A binder of this bacterial TusA family sulfurtransferase must engage a chemically mixed site, where a flexible-looking loop runs into a β-strand and aromatic side chains lie among acids and bases. Backbone groups need hydrogen-bond partners, rings need cover, and any charge placed near an opposite charge may also meet its like.

The target sequence is: MNNQSSNKSKFISDFFIDITTDTCPMTFVKTKIQLEKMQSGQILEVLLNHGEPLKNVPLSAVELGHIILDQYAQEDGKTYRLFIRCA

The starting nanobody is: QVQLVESGGGLVQAGGSLRLSCAASGRTSGLDIMGWFRQAPGKERESVAAIRLSTGRAHYADSVKGRFTISRDNSKNTVYLQMNSLKPEDTAVYYCAAREPPRGGEGRNTIYWGQGTQVTVSS

Predicted complex (target, then binder):
Amino acid sequence: MNNQSSNKSKFISDFFIDITTDTCPMTFVKTKIQLEKMQSGQILEVLLNHGEPLKNVPLSAVELGHIILDQYAQEDGKTYRLFIRCA
Amino acid sequence: QVQLVESGGGLVQAGGSLRLSCAASGRTSGLDIMGWFRQAPGKERESVAAIRLSTGRAHYADSVKGRFTISRDNSKNTVYLQMNSLKPEDTAVYYCAAREPPRGGEGRNTIYWGQGTQVTVSS
Repeated sequence: MNNQSSNKSKFISDFFIDITTDTCPMTFVKTKIQLEKMQSGQILEVLLNHGEPLKNVPLSAVELGHIILDQYAQEDGKTYRLFIRCA
Repeated sequence: QVQLVESGGGLVQAGGSLRLSCAASGRTSGLDIMGWFRQAPGKERESVAAIRLSTGRAHYADSVKGRFTISRDNSKNTVYLQMNSLKPEDTAVYYCAAREPPRGGEGRNTIYWGQGTQVTVSS
């Protein structure tokens, strides 16, 4: 599946990372590094903790020009899934 | 290796209902999400619905919310798309997709696709 389906497949993402075991600034650094490996239009799913990562990671991605497609809390109330489309 | 086999497509009058099925076979234990996409002639393929297999959490495109329901039967490695109140705009080839995260948990997901099943809604 090429890049053209990325926006239309936001619930079945192309790449996944789990930053729940990382702390600032590594949460953002890992996310940035992964996005730099991706092609425009591909979708990254990020599993992250509530709190500072949930504020900072999406803001940093937008500052770099990427698009936040969705985010939602998981059932544990402590972790979230974040979906980023690579610019 | 995972194979996806769709069934349940066909011709139906507007306002009618269809139920699509997608059975997964092979090494299915690594799948975490299954879903449905559709592609009408001359249009891009678009996501319709998806379900996380572990939790049953479903997501829907705005154009189908309230009319379509995705469900799962993990014992049969099968997902279903119940399509109600069908409109001519729903006419498309419907594809099942399944996602397998990489070994180690991070990186590029593997996405398996079915062959597609035609849904045609006549006025």

Both chains are numbered sequentially, without an antibody numbering scheme. All structures and binding outcomes here are computational predictions, not measurements. Edits are always to the binder, and each variant is made from the baseline, the best design so far. At the start, the binder's CDR3 runs along target residues 12 to 18, while CDR2 reaches target Phe11, Glu45, Tyr72 and Arg81.

Ile111Glu replaces a CDR3 side chain that rests against target Ile12. Where this edit is made, predicted affinity climbs, and the variant becomes the baseline. The glutamate forms a salt bridge with target Lys8, which plausibly outweighs its proximity to target Asp14. Binder Pro102 also meets target Phe16, and a hydrogen bond to the target's Asp18 backbone passes from Glu106 to Gly105.

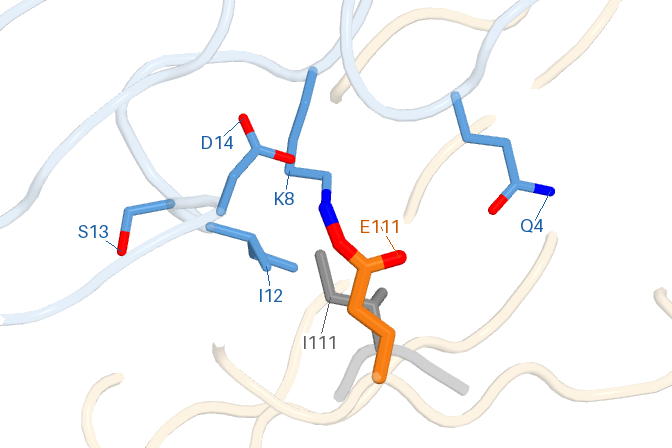
Ile111Glu near target Lys8, Ile12 and Asp14, with the old side chain gray, the new one orange and target residues blue. In every panel, a dashed line is a polar contact in that particular model; the description keeps to bonds found in a majority of the models.

Arg57Gly + His59Phe + Gly107Ser alters two CDR2 residues, which contact target Tyr72 and Phe11 respectively, and a CDR3 glycine whose backbone hydrogen-bonds to that of target Phe16. Relative to the baseline, the variant is predicted to be a much poorer binder. No reliable pose emerges, so the cause could lie in either loop.

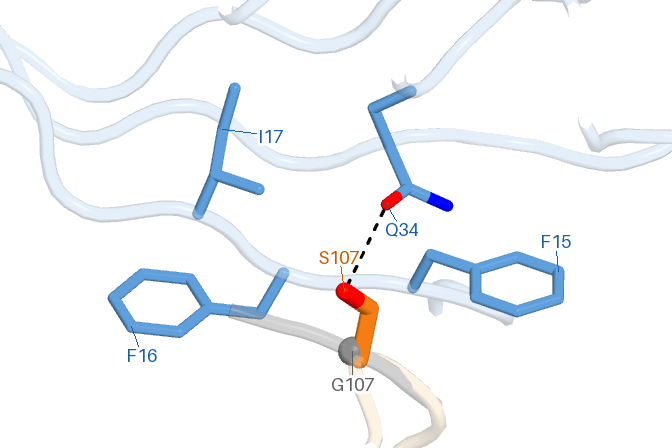
Gly107Ser beside target Phe15, Phe16 and Ile17.

Glu106Ile changes a CDR3 residue lying against target Ile17. Introducing it leaves predicted affinity about unchanged, and the baseline stands. The isoleucine touches target Ile17 and Gln34, but the bridge from Glu111 to target Lys8 disappears, so a gain and a loss may cancel.

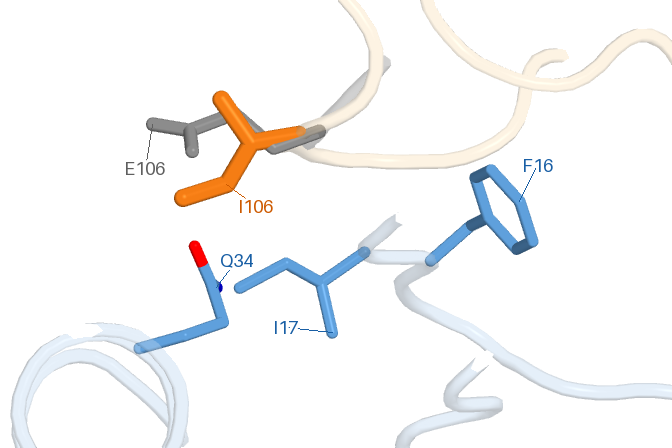
Glu106Ile with target Phe16, Ile17 and Gln34.

Arg57Tyr + Gly107Asn + Glu111Asp acts on the contact with target Tyr72, the backbone bond to Phe16 and the bridge to Lys8. Against the baseline, it likely loses heavily on binding. The complex cannot be placed with confidence, although a shorter acid might reach the lysine less well, and asparagine might crowd the paired backbones.

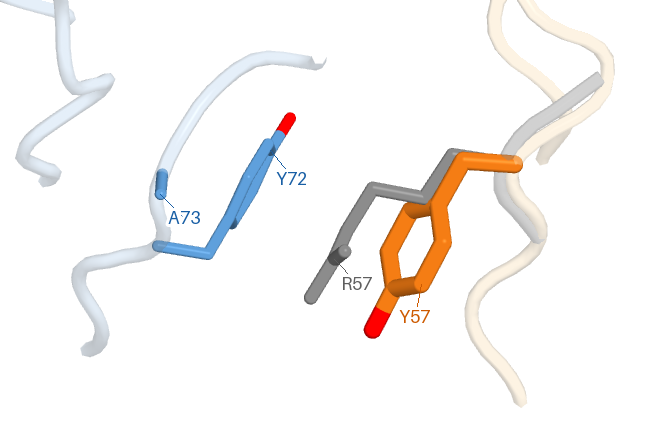
Arg57Tyr near target Tyr72 and Ala73, with the variant laid onto the earlier pose.

Thr55Ser + Gly107Gln + Glu111Gln changes a CDR2 threonine touching target Glu75, along with the same partners of Phe16 and Lys8. With these edits, predicted affinity falls steeply, and the pose is unresolved. Glutamine at 111 cannot form a salt bridge, but the recurring replacement of Gly107 is also a suspect.

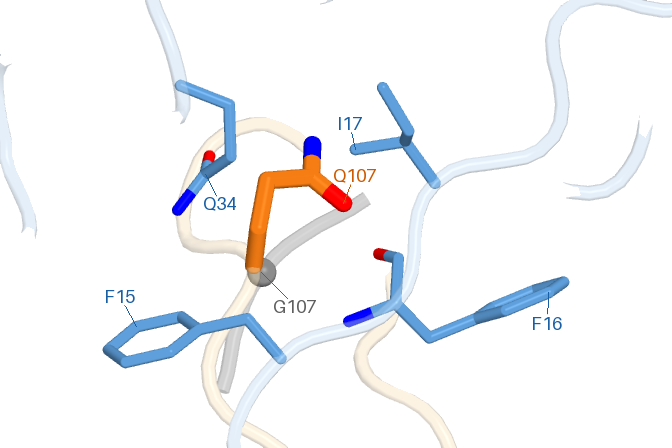
Gly107Gln among target Phe15, Phe16, Ile17 and Gln34.

Gly30Ser + Arg52Trp + Asn109Ile spans all three CDRs. Gly30 has no stable contact, Arg52 bridges to target Glu45 while lying against the like-charged Arg81, and Asn109 hydrogen-bonds to target Ser13 and Asp14 and touches Phe15. The variant is predicted to be a far better binder and becomes the baseline.

Ser30 still makes no lasting contact. Trp52 lies against target Arg81, trading a salt bridge and a repulsion for what may be a cation–π interaction. Ile109 keeps the backbone bond to Asp14 and packs along target residues 13 to 16. The pose shifts, so that binder Phe37, Ala97 and Arg99 gather around target Phe11, while Arg57 leaves Tyr72 and His59 leaves Phe11. Better burial of nonpolar surface probably contributes, though the edits are not separated here.

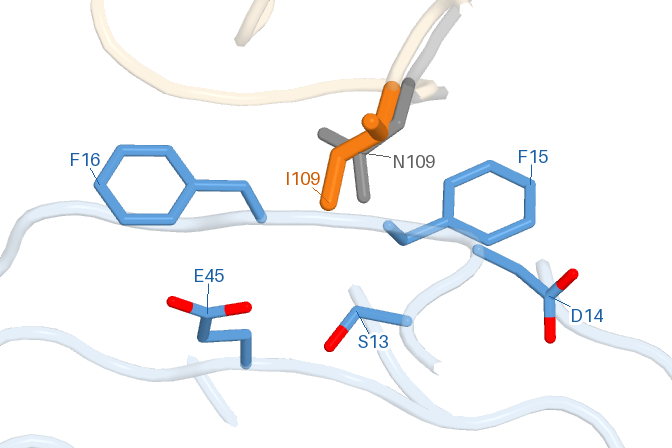
Asn109Ile with target Ser13, Asp14, Phe15 and Phe16.

Gly35Ser + Arg99Lys + Glu106Tyr involves a CDR1 glycine grazing target Phe11, a CDR3 arginine that covers Phe11 and bridges to Glu45 near Arg81, and the neighbor of target Ile17. Introducing these edits sharply decreases predicted affinity and leaves no dependable pose. Lysine keeps the charge but lacks arginine's flat guanidinium group, and serine may intrude on the ring's space; neither explanation is tested alone.

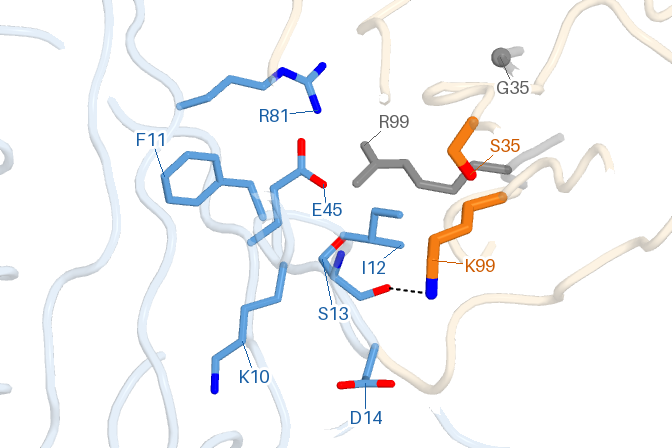
Arg99Lys and Gly35Ser near target Phe11, Glu45 and Arg81.

Arg57Asn + Gly107Trp + Arg108Tyr replaces a residue now only brushing target Glu75 and the CDR3 pair that engages target Phe16 and Phe15. Against the baseline, it likely loses by a wide margin. The binder docks differently, with Asn57 hydrogen-bonded to the backbone of target Leu69 and both new rings merely skimming residues such as target Asn7. The bulkier loop apparently no longer fits along the strand.

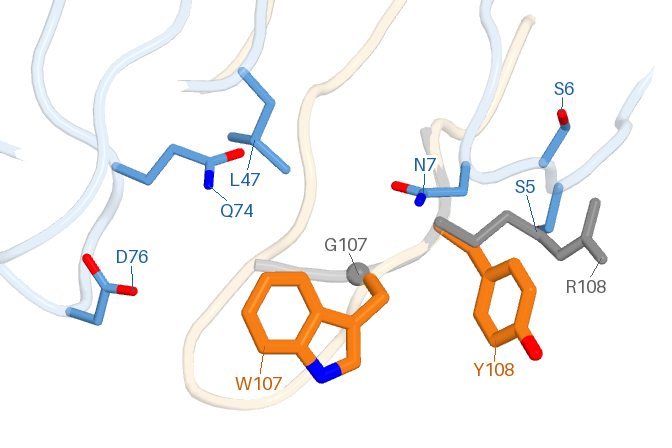
Gly107Trp and Arg108Tyr near target Ser5, Ser6 and Asn7, with the old binder laid onto the new pose.

Arg57Ser + Glu106Ile + Glu111Ile changes the residue brushing target Glu75 and two glutamates, which lie against target Ile17 and, in this pose, Phe11. Where these edits are made, predicted affinity rises, and all three are carried forward. Each position keeps its partner, so the likely benefit is a better chemical match, with isoleucines replacing charges against nonpolar groups. Glu111 had already lost its bridge to Lys8, which may explain why reversing an earlier gain is now acceptable.

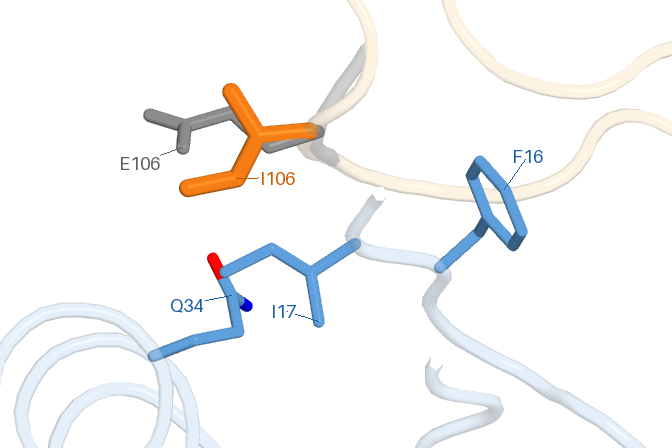
Glu106Ile beside target Phe16, Ile17 and Gln34.

Thr55Gly + Ile106Ser + Ile109Asn alters the contacts with target Glu75, Ile17 and residues 13 to 16. The variant is predicted to be a much weaker binder than the baseline. Gly55 scarcely reaches Glu75, Ser106 still meets Ile17, and Asn109 regains its hydrogen bonds to Ser13 but misses Phe16. The pose shifts, and binder Ile33, Phe37 and Ala97 release target Phe11, suggesting that the added polar bonds do not repay the lost packing.

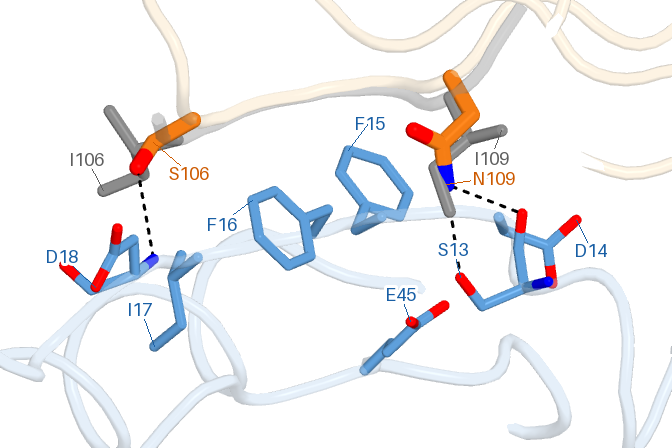
Ile109Asn and Ile106Ser along target residues Ser13 to Asp18.

Ile109Arg changes only the side chain spanning target Ser13 to Phe16. Introducing it greatly decreases predicted affinity, and no credible pose is found. This position itself therefore matters: a long, charged side chain presumably fits poorly where isoleucine packs, despite the acidic target Asp14 nearby.

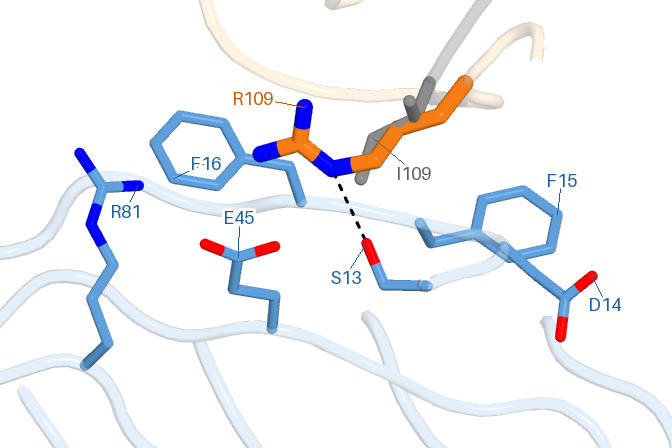
Ile109Arg with target Ser13 to Phe16, Glu45 and Arg81.

Thr55Lys + Ala97Asp + Arg99Thr affects the contact with target Glu75 and two CDR3 residues around target Phe11, one also bridging to Glu45. Against the baseline, it likely loses badly on binding. The pose is uncertain, but aspartate would put a charge beside the ring, and threonine cannot maintain the salt bridge.

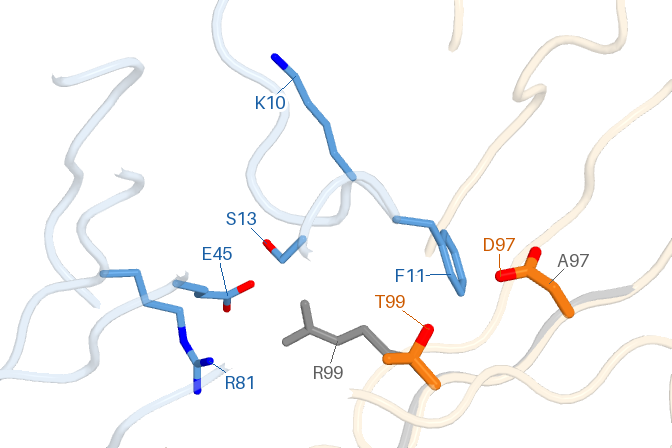
Arg99Thr and Ala97Asp near target Phe11 and Glu45, with the variant laid onto the earlier pose.

His59Ser + Gly105Met + Ile109Asn changes a histidine grazing target Lys8 and Ser9, the glycine bonded to the backbone of target Asp18, and the isoleucine along residues 13 to 16. With these edits, predicted affinity drops far below the baseline. Ser59 remains peripheral, and Met105 keeps the backbone bond while adding contact with target Asp18 and Thr21. Asn109 hydrogen-bonds to Ser13 and Asp14 but no longer packs against Phe15 or Phe16, again pointing to a need for nonpolar contact there.

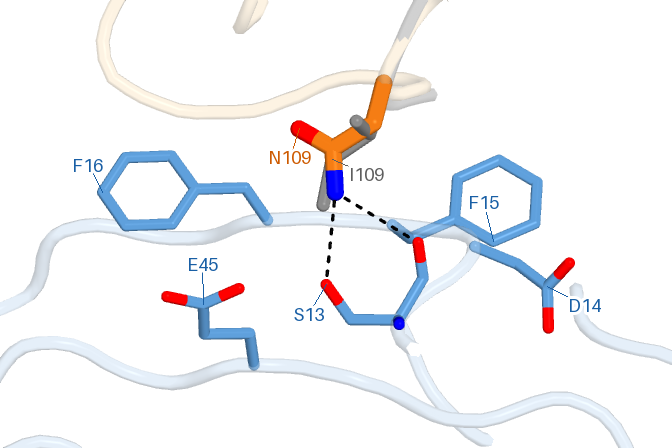
Ile109Asn beside target Ser13, Asp14, Phe15 and Phe16.

Asp32Ile + Ala97Met + Ile106Val combines a CDR1 position without a steady partner and residues touching target Phe11 and Ile17. Relative to the baseline, this is predicted to be a far poorer binder, with no trustworthy pose. The change to valine is modest, so crowding of Phe11 by methionine or disturbance of CDR1 seems more plausible.

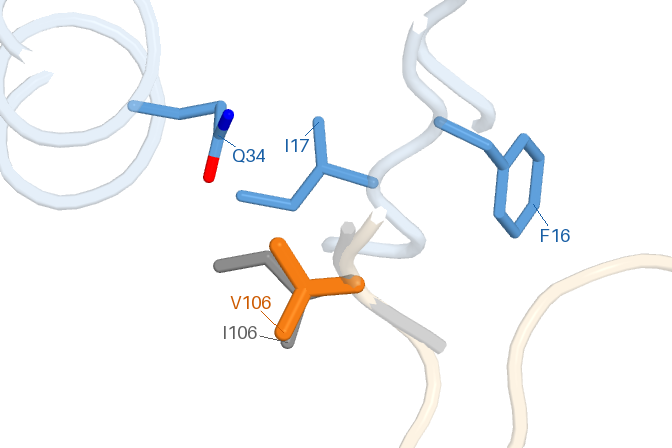
Ile106Val near target Phe16, Ile17 and Gln34.

Gly35Ala + Gly105Asn + Gly107Ala adds side chains to the glycine grazing target Phe11 and to those paired with target Asp18 and Phe16. Introducing them strongly decreases predicted affinity. Both backbone bonds survive, and Asn105 packs against Asp18, but Ala35 has no steady contact. The pose shifts, with binder Ile33, Phe37 and Ala97 leaving Phe11, and Phe37 and Ile111 meeting target Ile12. Strand pairing alone thus appears insufficient, and even a methyl group at 35 may displace the ring.

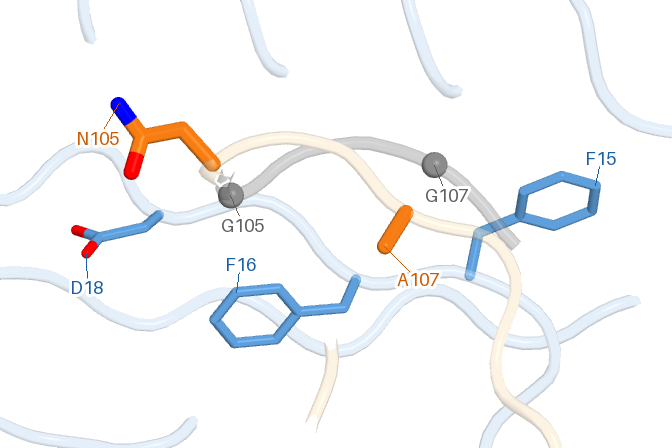
Gly105Asn and Gly107Ala alongside target Phe15, Phe16 and Asp18.

Ala50Met + Gly107Asp + Arg108Ser changes a CDR2 alanine at the fringe of target Phe11 and the partners of target Phe16 and Phe15. Against the baseline, it likely loses substantially, and its placement is unresolved. Methionine could crowd Phe11, while the other edits put an acid at the backbone pairing and shorten the cover over Phe15.

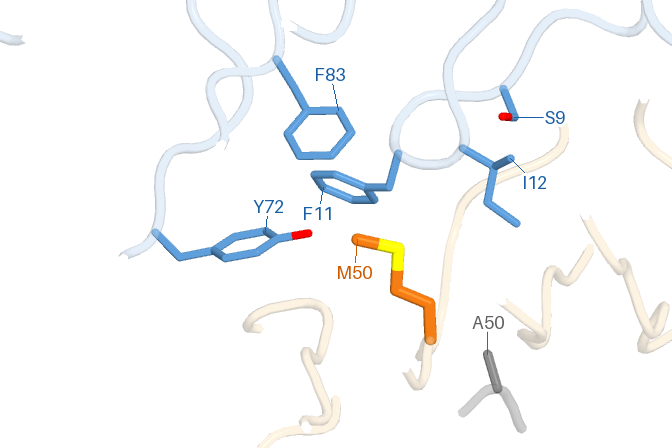
Ala50Met near target Ser9, Phe11, Ile12 and Tyr72.

Pro101Phe replaces a CDR3 proline that only just reaches target Phe16. Where this edit is made, predicted affinity falls sharply. The phenylalanine finds no stable partner, and so small a change in contacts hardly explains the loss. Proline restricts the backbone and may hold CDR3 in its binding shape.

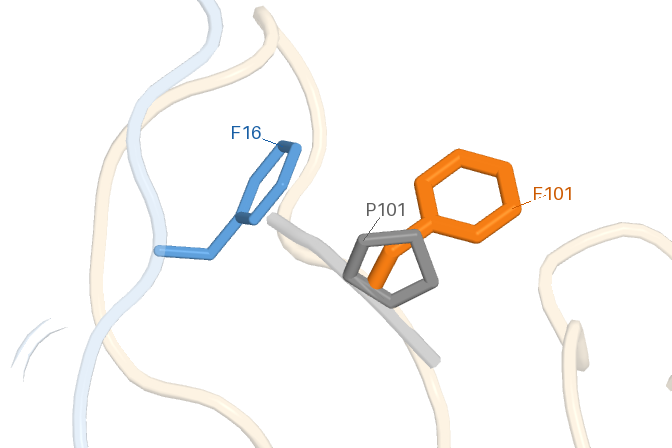
Pro101Phe with target Phe16.

Arg99Phe + Pro102Leu + Gly105Tyr alters the partner of target Phe11 and Glu45, a proline against Phe16, and the glycine paired with Asp18. The variant is predicted to be a much poorer binder, and no pose is well defined. Losing the salt bridge or reshaping the loop could each be responsible.

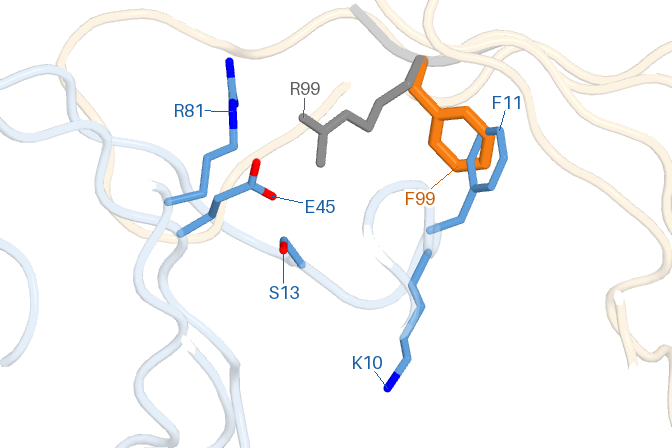
Arg99Phe near target Phe11, Glu45 and Arg81, with the variant laid onto the earlier pose.

The best design overall is the baseline established by Arg57Ser + Glu106Ile + Glu111Ile. It differs from the start by Gly30Ser + Arg52Trp + Arg57Ser + Glu106Ile + Asn109Ile, has a confidently modelled interface, and is predicted to bind far better.

Its sequence is: QVQLVESGGGLVQAGGSLRLSCAASGRTSSLDIMGWFRQAPGKERESVAAIWLSTGSAHYADSVKGRFTISRDNSKNTVYLQMNSLKPEDTAVYYCAAREPPRGGIGRITIYWGQGTQVTVSS

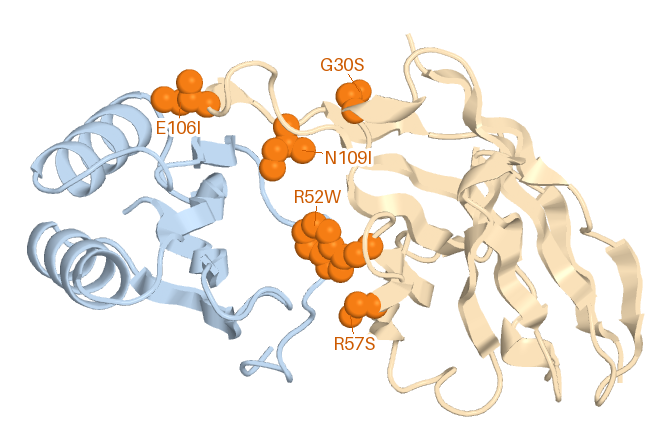
The final complex, with the target pale blue, the binder pale orange and side chains that differ from the start as orange spheres.

The predictions favor a binder that encloses target Phe11 while pairing its CDR3 backbone with target Asp14, Phe16 and Asp18. Around Phe11, they favor nonpolar Ile33, Phe37 and Ile111, small residues at 35, 50 and 97, and Arg99, which also bridges to target Glu45. Along the strand, they favor isoleucine at 109 and 106, Arg108 over target Phe15, and a loop that keeps Pro101, Pro102, Gly105 and Gly107. In CDR2, Trp52 suits target Arg81, and Thr55 meets Glu75.

The clearest changes to avoid are arginine at 109 and phenylalanine at 101, each tested alone. Asparagine at 109, any side chain at 107, replacement of Arg99 and added bulk or charge around Phe11 are also disfavored, though only on evidence from combined edits. On this target, close nonpolar packing is expected to be worth more than extra hydrogen bonds gained at its expense.